Point mutations in an antibody Fv modelled against a DUF1617 family protein

The starting design was a 231-residue antibody Fv, modelled against a largely helical surface of a DUF1617 family protein.

Target sequence: MVKMTNKEILEKVNVLGEISLRKLPVKVSYAIGKNISKVERELKHYNKERQKLIEEYCLKEDDGTLKITDGNYDIDPERLEYFNKEINELQEIEVEMNIHKFNIELLNGYEMSPGDLMCIDFMIEE

Starting design: VH: QVQLVQSGAEVKKPGASVKVSCKASGYDSTLPNINWMRQAPGQGLEWMGWINDITDGIKYADKFQGRVTFTLDTSISTAYMELSRLRSDDTAVYYCARGGYQSNLFPYWGQGTLVTVSS VL: DVVMTQSPLSLPVTLGQPASISCRSSQSVVDSDGNNWLHWYLQKPGQSPQLLIYKASNRVSGVPDRFSGSGSGTDFTLKISRVEAEDVGVYYCMQSLHYPLTFGQGTKLEIK

Here is the predicted structure of the unmutated complex.
Amino acid sequence: MVKMTNKEILEKVNVLGEISLRKLPVKVSYAIGKNISKVERELKHYNKERQKLIEEYCLKEDDGTLKITDGNYDIDPERLEYFNKEINELQEIEVEMNIHKFNIELLNGYEMSPGDLMCIDFMIEE
Amino acid sequence: QVQLVQSGAEVKKPGASVKVSCKASGYDSTLPNINWMRQAPGQGLEWMGWINDITDGIKYADKFQGRVTFTLDTSISTAYMELSRLRSDDTAVYYCARGGYQSNLFPYWGQGTLVTVSS
Amino acid sequence: DVVMTQSPLSLPVTLGQPASISCRSSQSVVDSDGNNWLHWYLQKPGQSPQLLIYKASNRVSGVPDRFSGSGSGTDFTLKISRVEAEDVGVYYCMQSLHYPLTFGQGTKLEIK
């Protein structure tokens, strides 16, 4: 089991998506694909909770729909500090995931930056 | 490997509607960001919009606003695009493509669905 | 809307020779982090588009190394160092920074 905050998951998901487009050993590609699915399921939970906060704090149109200006939700400026506090609390919640790991030796002969290795370290075993 | 399998070709009369399905299969059957494109015969590609199961968001290109509807049935990993009030210039191959959570790269495309609108 | 202009629109080439395709955007497609949201697709005859190059210069797994992408901001180039018969098709650039997402007109590569 691996623990990450929602914030850590958000930071990793785009890099994981890009790493998945590279030529890698089949076992590594399989593990990355499985873990992306697990991360996406957790992000679905996060976004449902985030949407509830938006619905509570966003200004409303006359018909009760959420007010959007230039593609952004219009958060009530008198409540913005509370909204940001609740979003931060949501992002700091830890999530446990059953991560599919692979042996680091499978990456021998493949080029990966130190930043990319740090991003996928949670799925590597020695 | 992700596969997107679309419904079969359709022939419609002007004024009708068409609903195209796009089913994800393989080891990753989530529908994080399904984009819809179309390509008229002999023409280039045109983006129609996206639907995102992770965020519950939908965006329609302004050109199609009011005529197109995107829906999902996550129980069968299937996205749908419905285009109403069809015109002859809606004749095209319609594609679905899968993007990532915050990425519109589209590495995975469906095989395309030909919709022919003729009287 | 961001207009993507490709040149040339028709590209007859002799097998084994290099090919080069230009793509220019009417607005910058660079985000605040310096990423170029410009991608190249190949649509082979009778097939769906396939992603070749993402973010200007990154080759997708399985794409031969004879394909390379370069450029930044508004000017981008796709190069094929030695054209093979399997490279025939229509090449599209696409930007994904600005809504609506927009494609170039396409460049039809043919063997002459």

Binder residues are labelled HC (heavy chain) or LC (light chain) and numbered sequentially along each chain, not by an antibody scheme. Unprefixed residues belong to the target. CDR-H1 and CDR-H2 lay along the target from G33 to K44, with HC D53 forming a salt bridge to K44. CDR-H3 reached from L43 and N47 across to L10, V13, N14 and L21, while the light chain covered E18 and L21 to K23, with LC K55 paired to E18. All structures and outcomes were computed rather than measured, so each change in binding reflects how a predictive model rated that variant's interface.

Round 1 tested HC Y101M in CDR-H3, where the tyrosine lay against L10, V13 and L43 and hydrogen-bonded to N47. Predicted affinity fell relative to the baseline, at this point the starting design. The variant could not be placed reliably on the target. Methionine is hydrophobic but lacks the broad ring and hydroxyl that probably let tyrosine serve both the nonpolar patch and its polar edge.

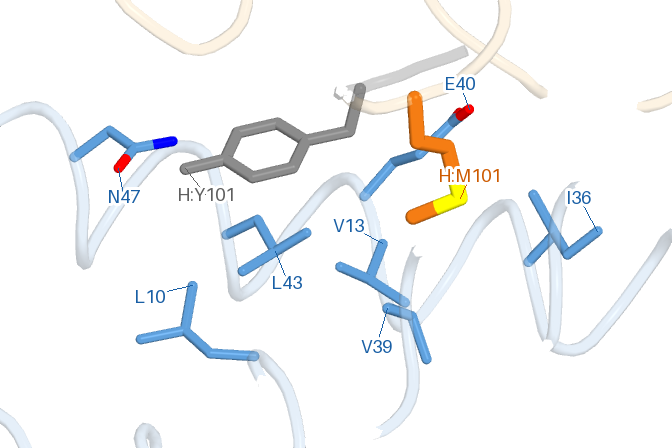
HC Y101M is shown near L10, V13, L43 and N47, with the old side chain gray, the new one orange and target residues blue. These views use one predicted model apiece and draw its polar contacts as dashes; some don't hold up in repeat predictions, and the text doesn't count them.

In round 2, HC I54Q replaced a CDR-H2 isoleucine that rested on E40 and L43. The binder's modelled hold on the target loosened. No dependable pose emerged, but a polar amide plausibly suited L43 and the aliphatic part of E40 less well than a hydrocarbon did.

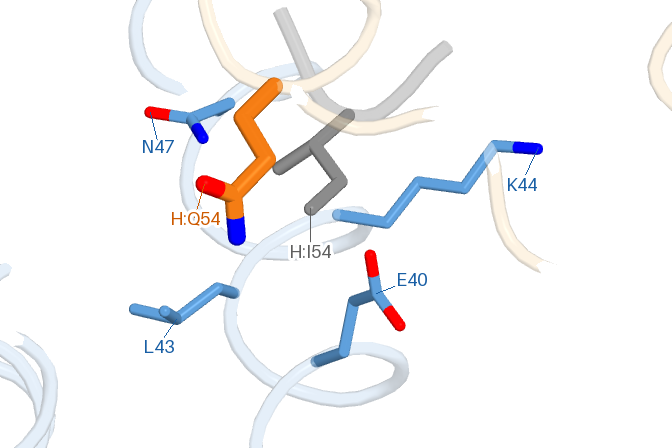
HC I54Q is shown with E40, L43, K44 and N47.

Round 3 introduced HC R98N at the base of CDR-H3, where the arginine formed a salt bridge with E40. The mutation lowered predicted affinity. The binding geometry became uncertain, perhaps because the short, neutral asparagine offered neither the reach nor the charge of arginine.

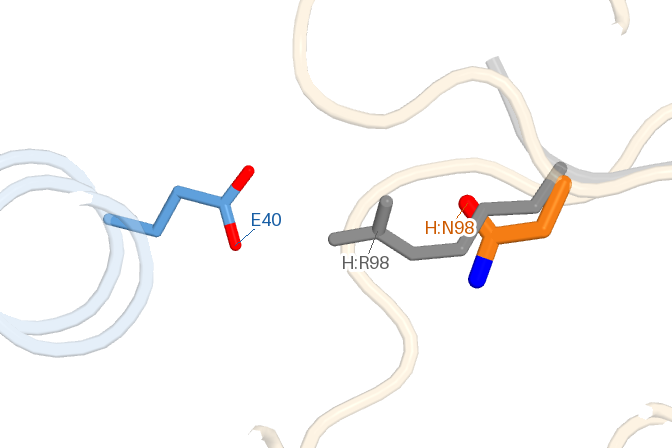
HC R98N is shown beside E40, with the variant overlaid on the earlier design's pose.

Round 4 tested LC S61R, at a framework serine that contacted R22 and K23 and hydrogen-bonded to the backbones of L21 and K23. By the model's reckoning, this variant was a stronger binder, and it became the baseline. Arginine kept the backbone-to-backbone bond with L21, lay along L21, R22 and K23, and hydrogen-bonded to S29. Its longer reach across this loop apparently outweighed both the nearby positive charges and the loss of hydrogen bonds to K23 and between HC Q102 and N14.

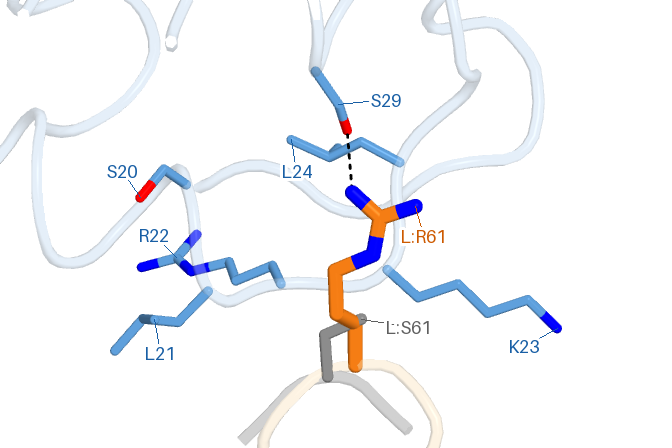
LC S61R is shown with S20 through L24 and S29.

In round 5, LC Y54I replaced a CDR-L2 tyrosine that covered E18 and L21 and hydrogen-bonded to the E18 backbone. Computed affinity fell sharply against the new baseline. The model could not settle on a binding mode. Isoleucine cannot supply the hydroxyl's hydrogen bond, and its branched shape was probably a poor substitute for a flat ring.

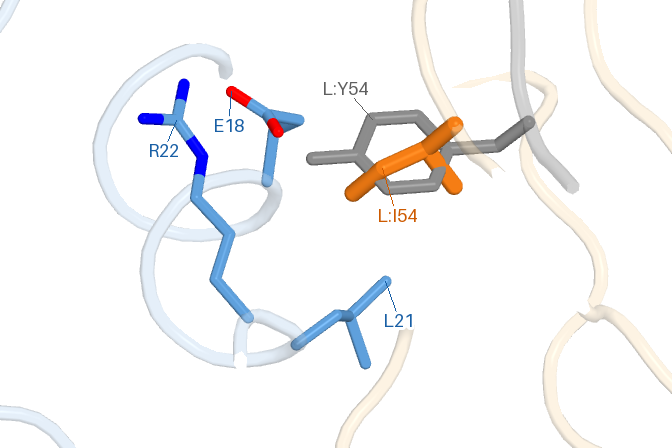
LC Y54I is shown with E18, L21 and R22.

Round 6 made HC T55E in CDR-H2, where the threonine only grazed N47. With this mutation, the predicted hold loosened. Glutamate found no consistent partner on the target, and the contacts did not explain the decline.

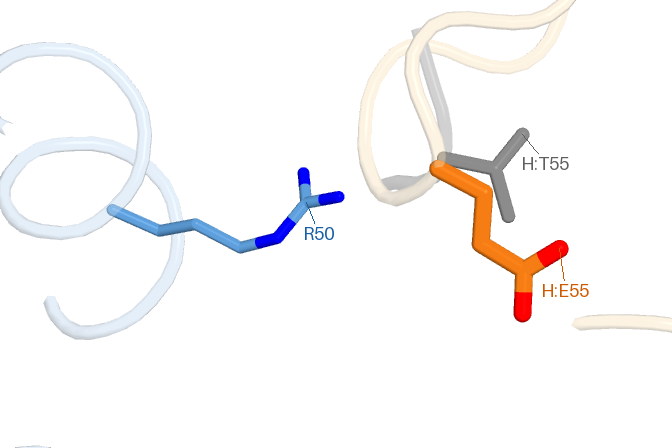
HC T55E is shown near R50, with the earlier binder overlaid on the new pose.

Round 7 examined HC S103H, at a CDR-H3 serine in marginal contact with N14. Introducing histidine lowered the expected affinity. It made no persistent target contact, so its polar ring may have added bulk without a compensating interaction.

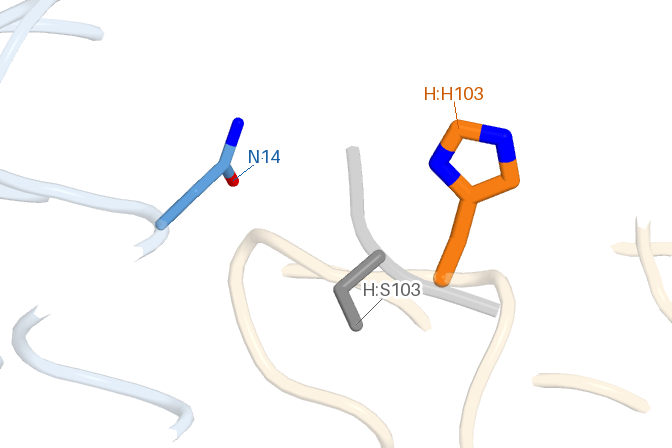
HC S103H is shown beside N14.

Round 8 tested HC R98K, replacing an arginine that in this baseline only brushed E40. The model rated the variant a much weaker binder than the baseline. It also failed to place it with confidence. Since both lysine and asparagine fell short, positive charge alone seemed insufficient. Arginine's guanidinium group may have supported the loop's shape, as its slight target contact could not account for so large a loss.

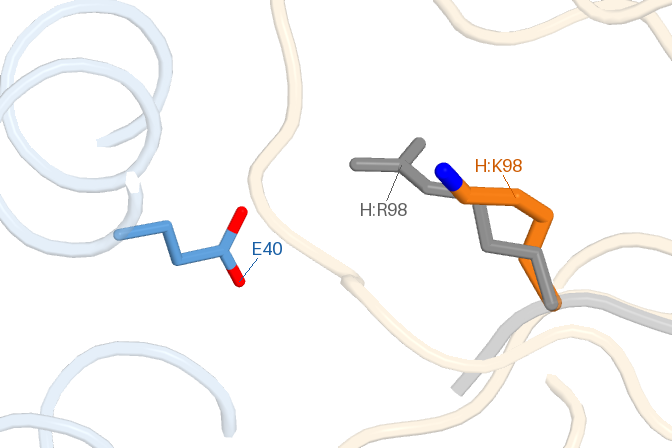
HC R98K is shown near E40, with the variant superimposed on the earlier design's pose.

In round 9, HC I54T changed the isoleucine that now sat against E40, L43 and K44. Predicted affinity fell steeply. The pose was again unreliable. Threonine keeps isoleucine's branching but is smaller and more polar, which, together with the glutamine result, suggested a need for nonpolar bulk here.

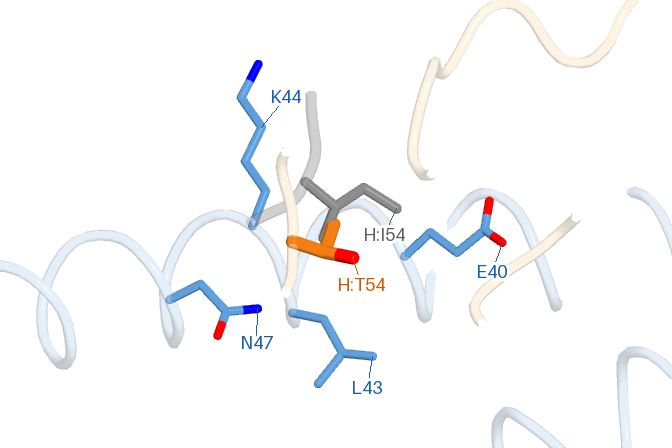
HC I54T is shown among E40, L43, K44 and N47.

Round 10 made HC G100F, at a CDR-H3 glycine with no lasting target contact. The modelled hold tightened greatly, and the mutation joined LC S61R in the baseline. The phenyl ring settled on G17 and L21, probably filling the space left where G17 has no side chain. Hydrogen bonds also appeared from HC T30 to E40, from the HC I54 backbone to N47 and from the HC Q102 backbone to N14, suggesting that the heavy-chain loops sat better as a group.

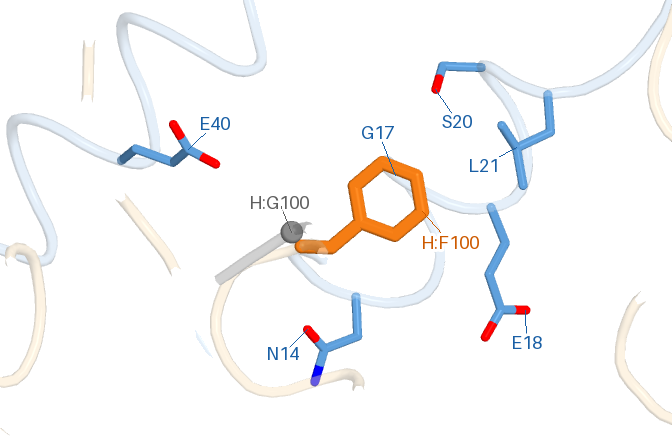
HC G100F is shown with N14, G17, E18, S20, L21 and E40.

Round 11 tested HC S103L, at the serine that by now rested against N14. Introducing leucine raised predicted affinity, and the mutation was carried forward. Leucine touched both N14 and E18, plausibly lying along their side-chain carbons more comfortably than a polar ring could. Histidine had been tested before HC G100F, however, so the two replacements were not strictly comparable.

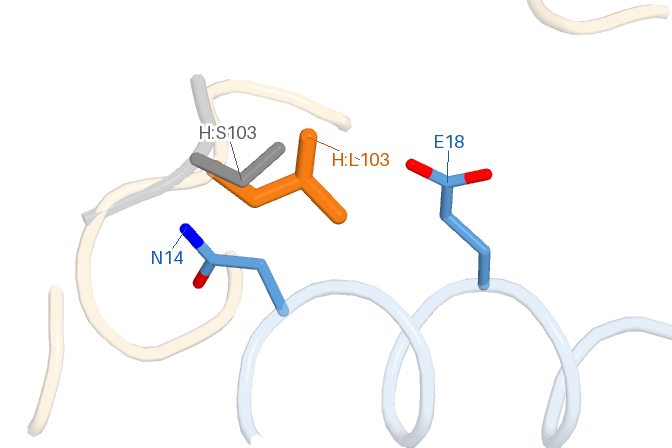
HC S103L is shown with N14 and E18.

In round 12, HC F100G removed the ring lying on G17 and L21 while leaving HC L103 in place. By the model's estimate, this was a far weaker binder than the baseline, and phenylalanine was retained. Glycine only skimmed E40, and N14 lost both its bond to the HC Q102 backbone and its contact with HC L103. This supported the inference that the ring also helped position neighbouring CDR-H3 residues.

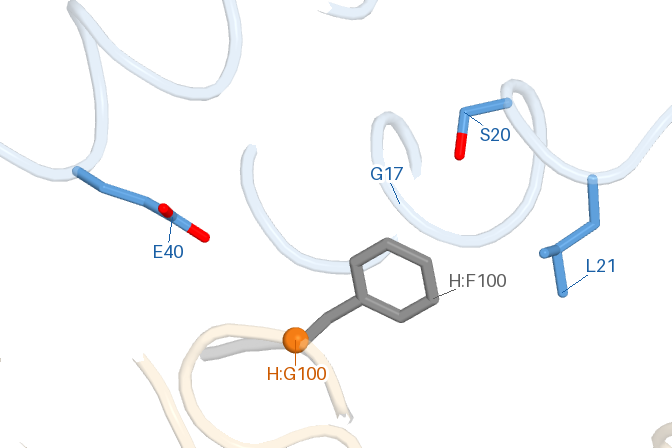
HC F100G is shown with G17, S20, L21 and E40.

Round 13 made HC Q102N, shortening a CDR-H3 residue that hydrogen-bonded to N14 through its backbone. Computed affinity stayed about level, and the baseline kept glutamine. Asparagine preserved the backbone bond and added a side-chain bond to N14. That addition may have done little more than replace hydrogen bonds to water.

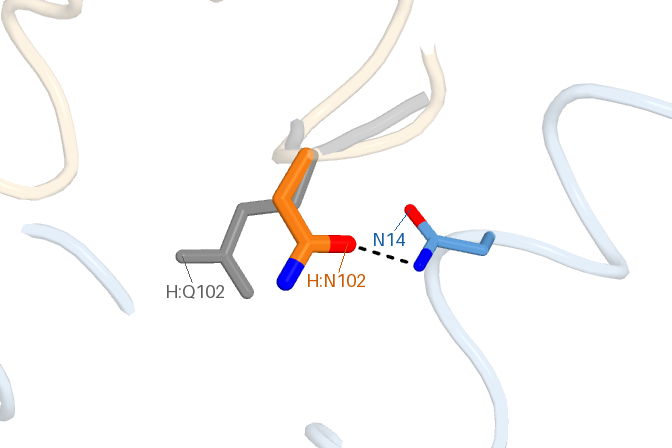
HC Q102N is shown beside N14.

Round 14 tested HC D28S in CDR-H1, where the aspartate lay close to the similarly charged E40. The predicted hold was essentially unchanged, and the mutation was not adopted. Serine lightly touched S37 and E40, and HC Y27 gained a contact with G33. Any repulsion from the aspartate was therefore probably minor.

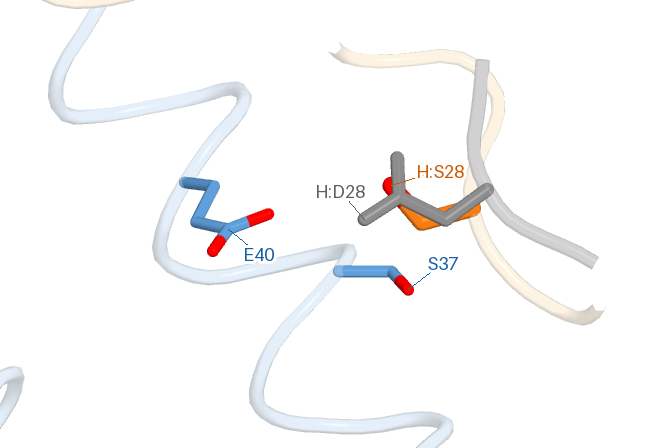
HC D28S is shown with S37 and E40.

The best design overall was that of round 11, combining HC G100F/S103L with LC S61R. It was predicted to bind far better than the starting design, and its interface was modelled with confidence.

Final design: VH: QVQLVQSGAEVKKPGASVKVSCKASGYDSTLPNINWMRQAPGQGLEWMGWINDITDGIKYADKFQGRVTFTLDTSISTAYMELSRLRSDDTAVYYCARGFYQLNLFPYWGQGTLVTVSS VL: DVVMTQSPLSLPVTLGQPASISCRSSQSVVDSDGNNWLHWYLQKPGQSPQLLIYKASNRVRGVPDRFSGSGSGTDFTLKISRVEAEDVGVYYCMQSLHYPLTFGQGTKLEIK

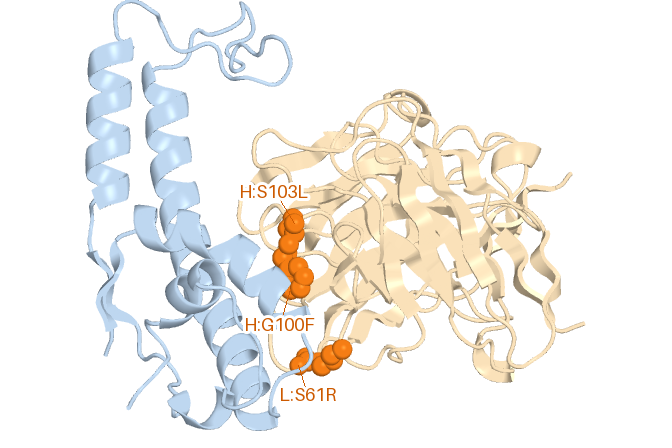
The whole final complex is shown with the target pale blue, the binder pale orange and the side chains that differ from the start as orange spheres.

Against this target, the predictions favoured a binder that surrounded L21 with hydrophobic surface. They preferred an aromatic ring at HC 100 over G17 and L21, accompanied by HC L105 and HC P107, and a tyrosine at LC 54 that could also bond to the E18 backbone. A long arginine at LC 61 extended the interface along R22 and K23, bonding to the S20 and L21 backbones in the final model, while leucine at HC 103 covered N14 and E18. Around L43, they favoured tyrosine at HC 101, spanning L10, V13 and N47, and nonpolar isoleucine at HC 54. Arginine was preferred at HC 98 despite little direct contact. The salt bridges from HC D53 to K44 and LC K55 to E18 were present in the final model but were not tested.

The predictions disfavoured removing the rings at HC 100, HC 101 or LC 54, placing polar residues at HC 54, or substituting even lysine for HC R98, as well as glutamate at HC 55 and histidine at HC 103. An extra hydrogen bond at HC 102 and removal of the like charge at HC 28 brought no clear predicted benefit. The modelled gains all came from replacing small residues with larger ones that lay directly against the target between N14 and K23.